Biochemist: The target is a RidA family protein from Bacteroidota: MDANGQPSSADMRTQLLLTINNLEELIKSAGYDCKGIVRLNVYTTSVQDFFSTCMEVYQDFLHKHGIKQATPLLEVKGLFATLTVELEATVVR

The starting design is a 90-residue minibinder: SPERERQININLSEVDGRLFLRIRDGAIDSPRLLEAAARAVRDAAAVFRERLRRGETSLRVYLQLTVVGDVIIVRRTLDDGTVEEVRIPN

Predicted structure:
């Protein structure tokens, strides 16, 4: 892959790992459990890069918590600063 | 605002006795920011628990954490329109 032909996706997987860990902590702090996730939106600046670099990490997260609900993957033009991925979870109890 | 402000948005709501938590995040990049967010969420959940015990319904709390330089601003908006802010060292 040459330096001119591809957008850099080197950090997207790392961003996803961090966001997952933070989300787990925040859900727990609220007194909820990730098994209660009924909707999980993924916002990404590149669906192609997400499939290429993030699917194993993302699927492991879903499997770990038994998340079987709809998990939309949404491509957006941009996110905060240099972010390439964000998560939005809706959790019930 | 744009690149100089990092925002984390968390909503707690109640519908028909059921508690909903909505968190959107990608911007937490430090243990201090995570700790501040976790405390804010825990405090908001306690408010919801107490108000539900009193028989209140249709409850909503919006949390916004904003990082400006070396300060974390925690803003909590209640469903009566009350806004509370605290500033925490980052």

Where do they meet?

Structural biologist: The binder's second strand pairs with the target strand that runs through Leu87, Ala89, Val91 and Arg93. Beside it, the binder's first helix lies against the target helix bearing Asn22, Leu26 and Ala30. All structures and binding changes here are computed, not measured.

Biochemist: The first step mutates the binder with p.Gln7Glu. What does that do?

Structural biologist: Gln7, on the first strand, has no lasting target contact. Computed binding is essentially unchanged. Glutamate makes none either, and the starting design remains the incumbent, the best so far.

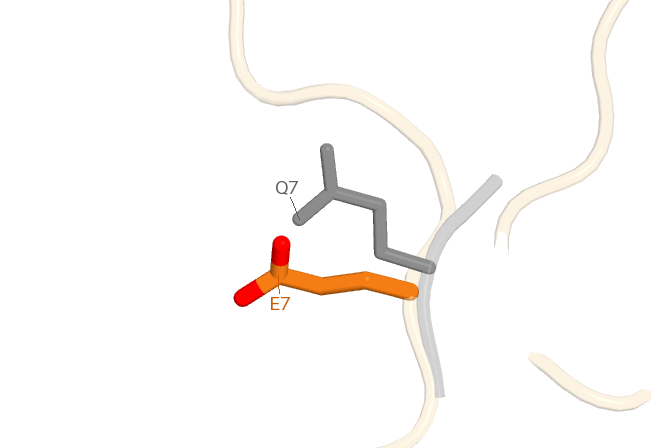
The p.Gln7Glu site, with the old side chain gray and the new one orange; target residues, blue in these views, are too distant to appear. Each close-up shows one of several predicted models, with close polar atoms joined by dashes; the description keeps to bonds found in a majority of the models.

Biochemist: What about p.Leu21His with p.Asp25Asn, on the second strand?

Structural biologist: Leu21 nestles among target Ile27, Ala30, Tyr32 and Val91, with a backbone bond to Val91; Asp25 bonds to the target's Leu87 backbone. The pair is expected to reduce affinity and is dropped. Histidine keeps only Ala30 and Tyr32, and both backbone bonds go. A polar ring probably suits that greasy pocket poorly, though either mutation could be responsible.

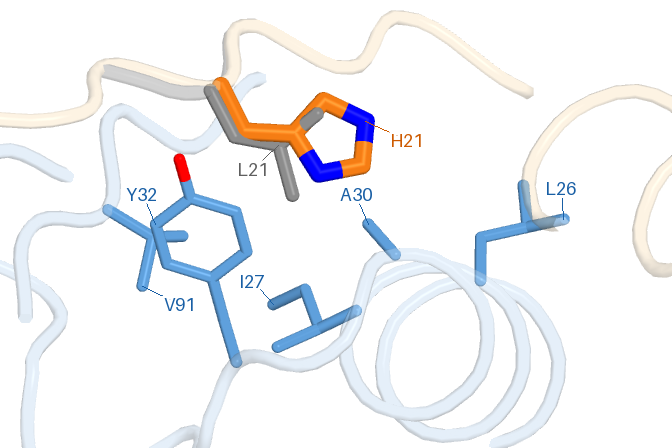
p.Leu21His beside target Ile27, Ala30, Tyr32 and Val91.

Biochemist: And p.Ile28Ser with p.Arg42Leu?

Structural biologist: Ile28, in a loop, rests on target Asn22 and bonds to it through the backbone; helical Arg42 grazes target Ser29. Computed binding goes down sharply, so neither stays. Serine keeps only the bond, and leucine reaches target Ala30. Binder Leu21 loses most of its pocket, which may explain the damage.

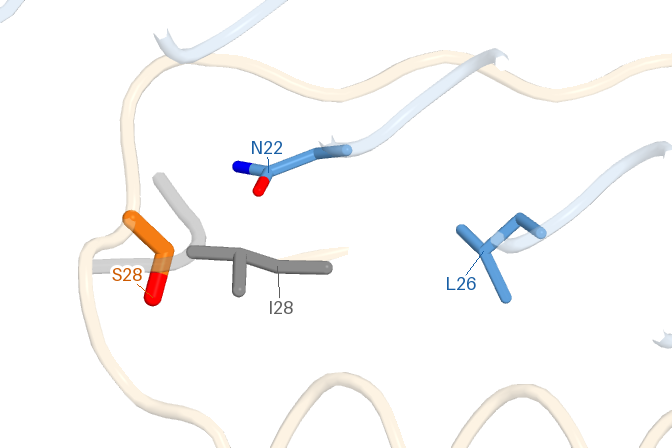
p.Ile28Ser near target Asn22 and Leu26.

Biochemist: How do p.Glu3Ser and p.Leu19Phe fare?

Structural biologist: Loop residue Glu3 has no steady partner. Leu19, on the second strand, lies against target Tyr32 and Arg93 and pairs with the latter's backbone. Predicted affinity holds level, and the incumbent stands. Serine is also unengaged, while phenylalanine loses the side-chain contacts but keeps the backbone bond, perhaps the more important part.

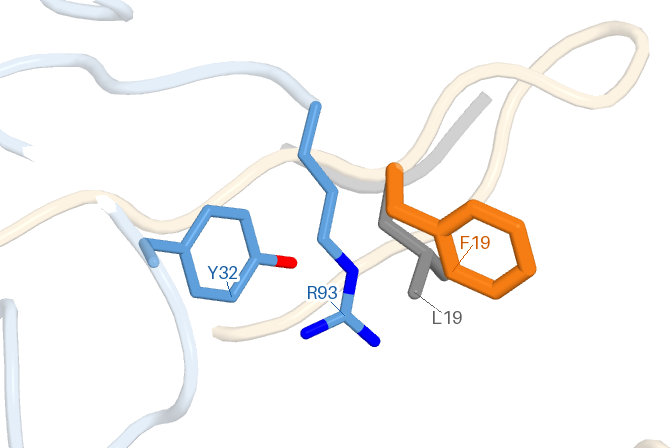
p.Leu19Phe with target Tyr32 and Arg93.

Biochemist: What happens with p.Arg18Asn and p.Ala38Pro?

Structural biologist: Arg18, on the second strand, leans on target Val92; helical Ala38 skims target Leu26 and Ser29. The pair is computed to be neutral and is left behind. Asparagine lets go of Val92, while proline takes up target Glu25 and Leu26 as binder Leu34 releases them. Gains and losses may cancel.

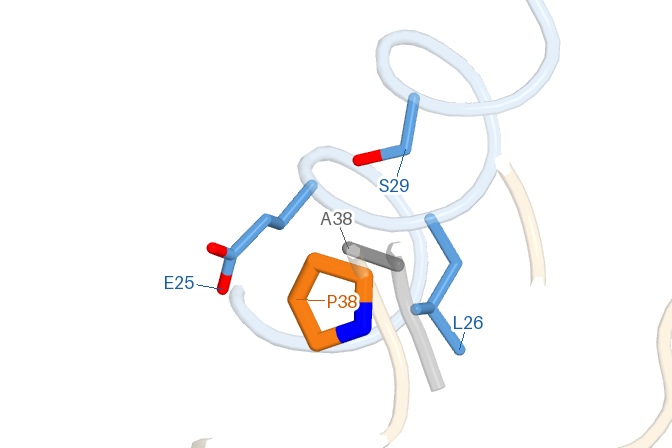
p.Ala38Pro near target Glu25, Leu26 and Ser29.

Biochemist: And p.Arg18Gln alone?

Structural biologist: Again the arginine against target Val92 is replaced. This is computed to be unfavorable, so Arg18 stays. Glutamine still touches Val92, and the contacts don't explain the decline.

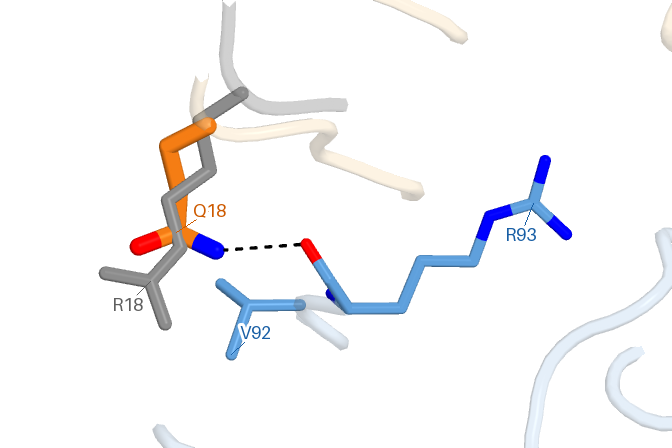
p.Arg18Gln beside target Val92 and Arg93.

Biochemist: What does p.Arg22Lys do?

Structural biologist: Arg22, midway along the pairing strand, touches target Glu88 and hydrogen-bonds to Thr90. No real change in affinity is expected, and arginine is retained. Lysine keeps Glu88 but loses the hydrogen bond, which therefore seems dispensable.

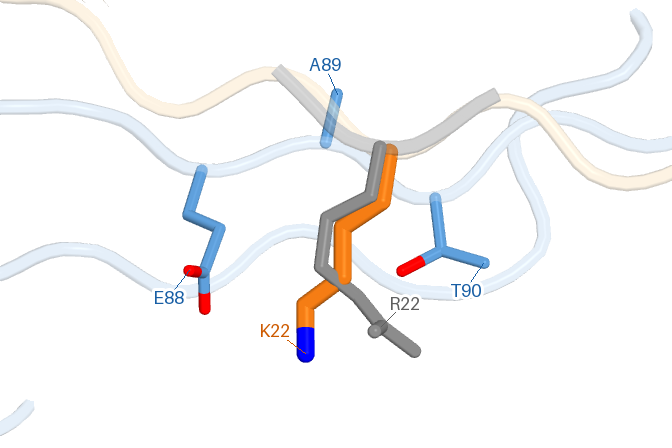
p.Arg22Lys opposite target Glu88, Ala89 and Thr90.

Biochemist: Suppose the charge is reversed, with p.Arg22Glu plus p.Arg42Lys?

Structural biologist: The arginines start with those same partners: target Glu88 and Thr90 for Arg22, marginally Ser29 for Arg42. Computed binding stays about even, leaving the incumbent in place. Glutamate settles against Thr90, and lysine still only brushes Ser29. Position 22 apparently needn't be positive.

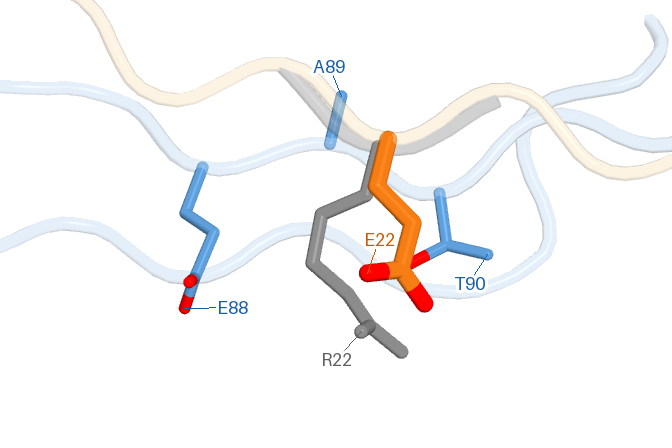
p.Arg22Glu opposite target Glu88, Ala89 and Thr90.

Biochemist: What of p.Asp29Asn with p.Val41Ser?

Structural biologist: Loop residue Asp29 just reaches target Leu18, and helical Val41 covers target Ser29 and Ala30. The predicted effect is negligible, and neither is adopted. Asparagine makes only glancing contacts and serine keeps Ala30. New contacts from binder Ala27 to target Gln15 and Leu18 may compensate.

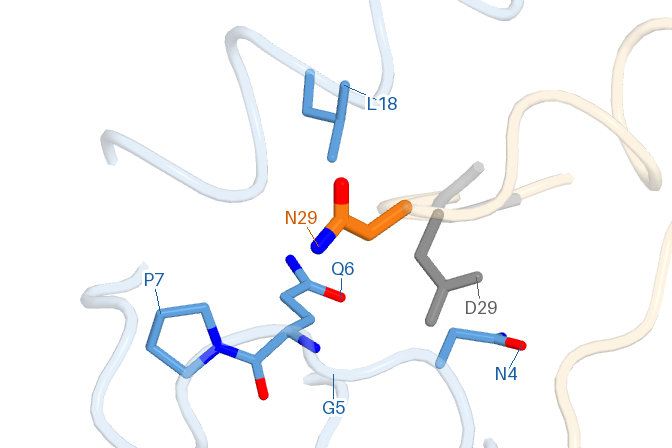
p.Asp29Asn near target Asn4, Gly5, Gln6, Pro7 and Leu18.

Biochemist: How about p.Glu3Asp and p.Ile10Lys?

Structural biologist: Glu3 is free of the target, and Ile10, on the first strand, scarcely reaches target Leu26. These are expected to reduce affinity greatly and are discarded. Neither new residue holds a target contact, but the binder shifts and its Leu19 loses the backbone bond to target Arg93. Lysine may disturb a nonpolar spot that supports the fold, although it isn't tested alone.

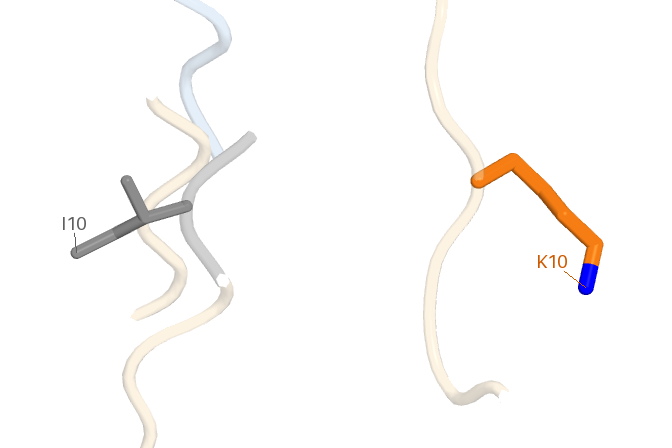
p.Ile10Lys, with the old binder overlaid on the new pose and no target residue near enough to draw.

Biochemist: What comes of p.Leu19Ile with p.Phe20Leu?

Structural biologist: Leu19 engages target Tyr32 and Arg93, and Phe20 lies over target Val92. Computed binding goes down, so both original residues stay. Isoleucine keeps Tyr32 and leucine keeps Val92, but Arg93 is lost, backbone bond included. That bond survives the neutral phenylalanine variant at 19, so a frayed strand end is a plausible cause.

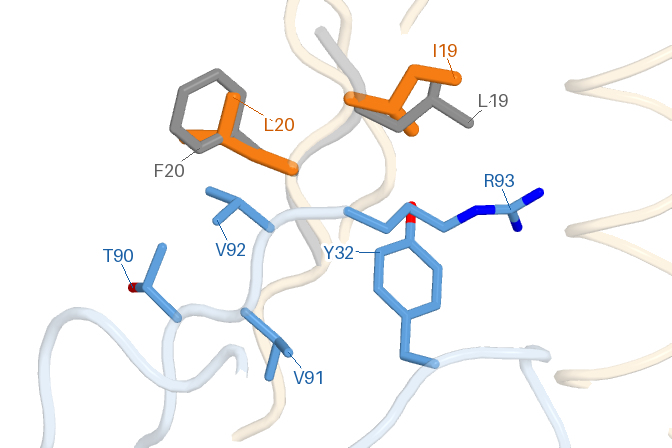
p.Leu19Ile and p.Phe20Leu with target Tyr32 and the strand from Thr90 to Arg93.

Biochemist: And p.Arg24Tyr?

Structural biologist: Arg24, on the pairing strand, touches target Tyr43 and Glu88 and forms a salt bridge with Glu86. The mutation is expected to enhance affinity, and this design becomes the incumbent. Tyrosine lies across both glutamates. The Glu86 bridge goes, but binder Arg22 forms one with Glu88, and binder Leu12 reaches target Tyr32, so the benefit may be partly indirect.

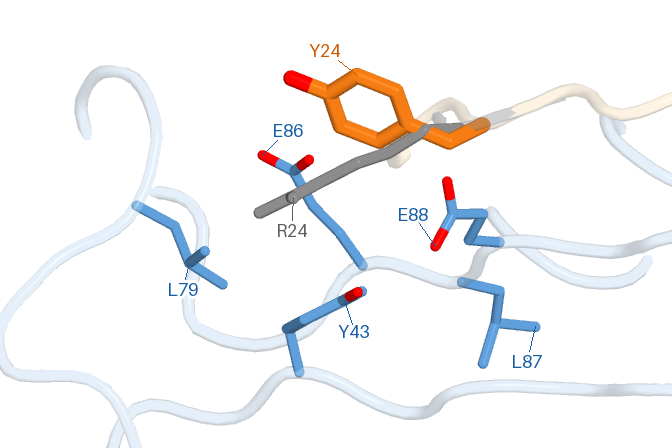
p.Arg24Tyr among target Tyr43, Glu86 and Glu88.

Biochemist: On that background, what do p.Arg6Lys and p.Leu34Phe do?

Structural biologist: Arg6, on the first strand, now only skirts target Phe80 and Leu83; helical Leu34 sits against target Asn22, Glu25 and Leu26. The combination is computed to be unfavorable and isn't kept. Lysine has no steady contact, and phenylalanine has leucine's partners. The ring might fit less comfortably, but the contacts give no clear explanation.

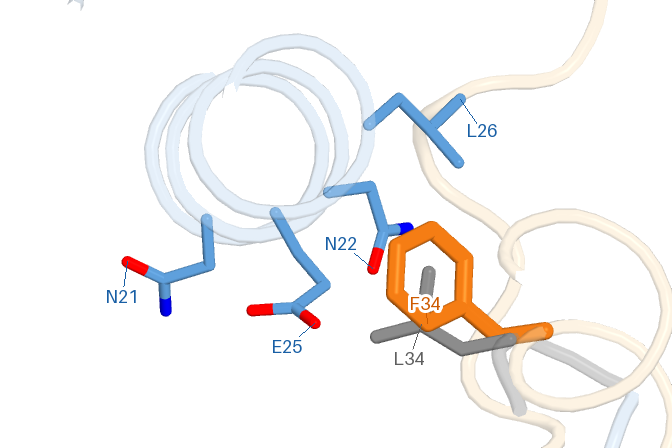
p.Leu34Phe against target Asn22, Glu25 and Leu26.

Biochemist: What about p.Tyr24Arg together with p.Asp25Val?

Structural biologist: Tyr24 covers target Glu86 and Glu88; Asp25 touches target Leu26 and pairs with the Leu87 backbone. Computed binding goes up, and both mutations enter the incumbent. Arginine regains Tyr43 and the Glu86 salt bridge. Valine keeps the backbone bond and meets target Leu23, while binder Ala27 and Asp29 gain backbone bonds to target Met1. Valine favors strands and probably suits these leucine neighbors better than a carboxylate does.

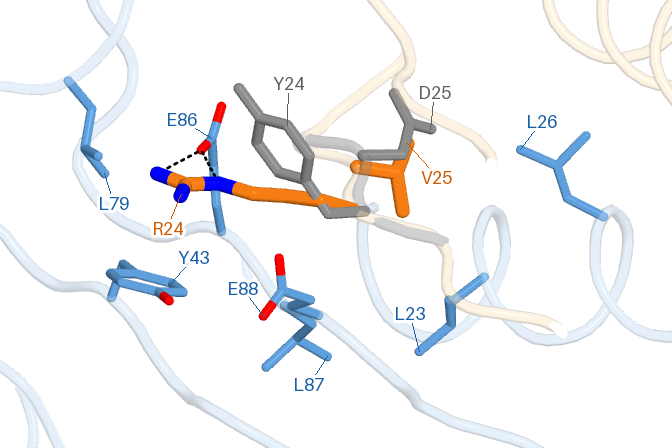
p.Tyr24Arg and p.Asp25Val with target Leu23, Leu26, Tyr43, Glu86, Leu87 and Glu88.

Biochemist: How does p.Gln7Glu behave in this setting?

Structural biologist: Gln7 now rests against target Phe80. Predicted affinity hardly moves, so glutamine remains. Glutamate only grazes the ring, suggesting that this contact is worth little.

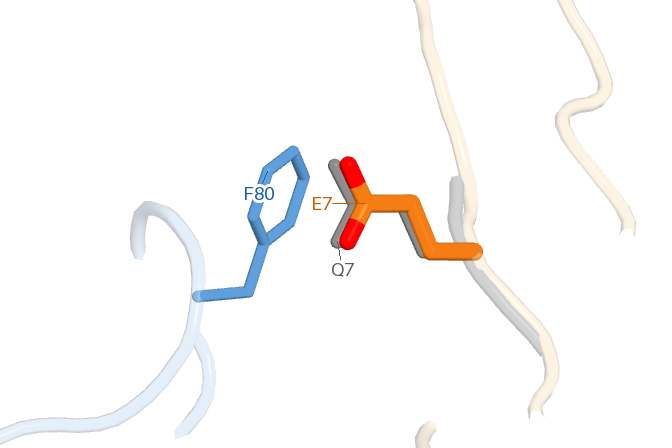
p.Gln7Glu beside target Phe80.

Biochemist: And p.Phe20Tyr with p.Arg42Glu?

Structural biologist: Phe20 covers target Val92, and its backbone now bonds to target Tyr32; Arg42 is just within reach of target Ser29. The computed result is a draw, and the incumbent holds. Tyrosine keeps Val92 without that bond, and glutamate remains peripheral. Either aromatic ring seems adequate.

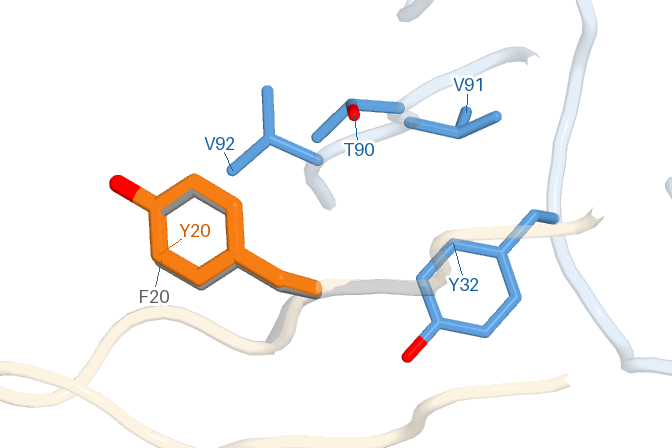
p.Phe20Tyr near target Tyr32, Thr90, Val91 and Val92.

Biochemist: What if p.Gln7Glu is paired with p.Ala27Met?

Structural biologist: Gln7 touches target Phe80. Loop residue Ala27 contacts target Gln15 and Leu18, with backbone bonds to Met1 and Thr19. Affinity is expected to stay much the same, so neither is taken forward. Glutamate disengages, while methionine adds target Ser8 and Ala10. Binder Ile28 stops resting on target Asn22, possibly offsetting that.

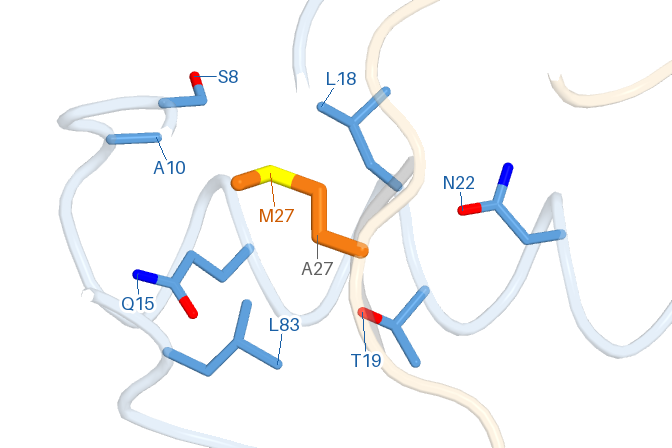
p.Ala27Met among target Ser8, Ala10, Gln15, Leu18 and Thr19.

Biochemist: And p.Ala27Met by itself?

Structural biologist: Ala27 begins with the same target partners, Met1, Gln15, Leu18 and Thr19. Computed binding is again level, and alanine stays. Methionine gains Ala10 but loses the Met1 bond, and binder Ile28 again loses its packing against target Asn22. The larger side chain seems merely to trade contacts.

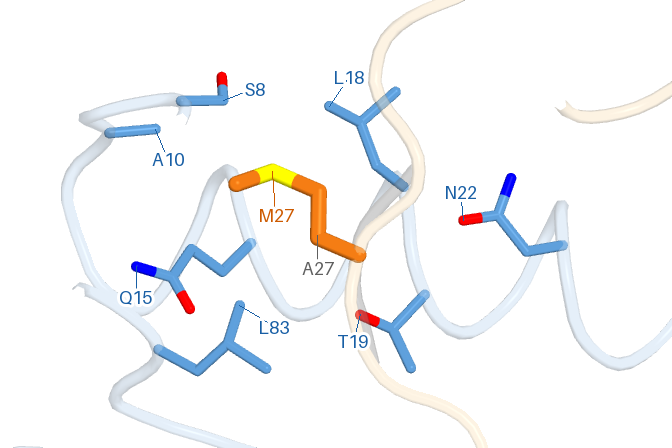
p.Ala27Met alone, with target Ala10, Gln15, Leu18, Thr19 and Asn22.

Biochemist: Which design comes out best overall?

Structural biologist: The one from the p.Tyr24Arg and p.Asp25Val step: SPERERQININLSEVDGRLFLRIRVGAIDSPRLLEAAARAVRDAAAVFRERLRRGETSLRVYLQLTVVGDVIIVRRTLDDGTVEEVRIPN

Its interface is confidently modelled, and its predicted binding is far better than the starting design's. Because position 24 is back to arginine, p.Asp25Val is the only net change and accounts for that computed gain.

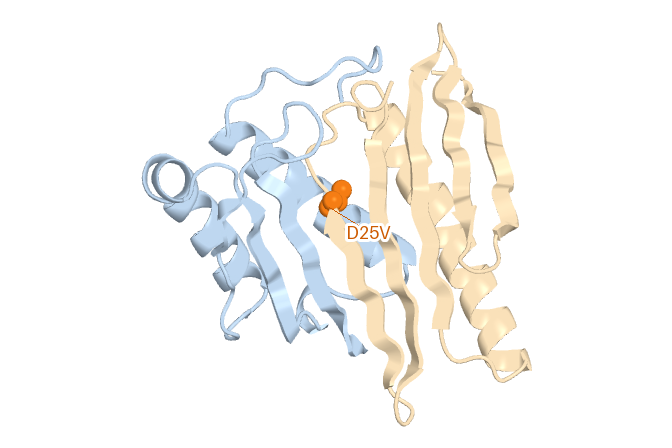
The final complex, target pale blue and binder pale orange, with the side chain that differs from the start shown as orange spheres.

Biochemist: So what does this target want from a binder?

Structural biologist: The predictions favor a strand whose residues 19, 21, 23 and 25 pair with the backbone of target Arg93, Val91, Ala89 and Leu87. Their side chains are best nonpolar: Leu19 by target Tyr32, Leu21 in the pocket lined by Ile27 and Ala30, Ile23 on Leu26, and notably Val25 against Leu23.

On the strand's other face, they favor arginine over glutamine at 18 and accept an aromatic ring at 20. Position 24 can meet the target's glutamates with arginine or tyrosine, though tyrosine is only tried beside Asp25. Binder Ile28 and Leu34 cover the target helix around Asn22, while positions 7 and 22 are forgiving and methionine at 27 adds nothing overall.

They argue against aspartate at 25. More tentatively, since these mutations come in pairs, they disfavor histidine at 21, serine at 28, lysine at 10, phenylalanine at 34, and changes that undo the strand pairing at target Arg93.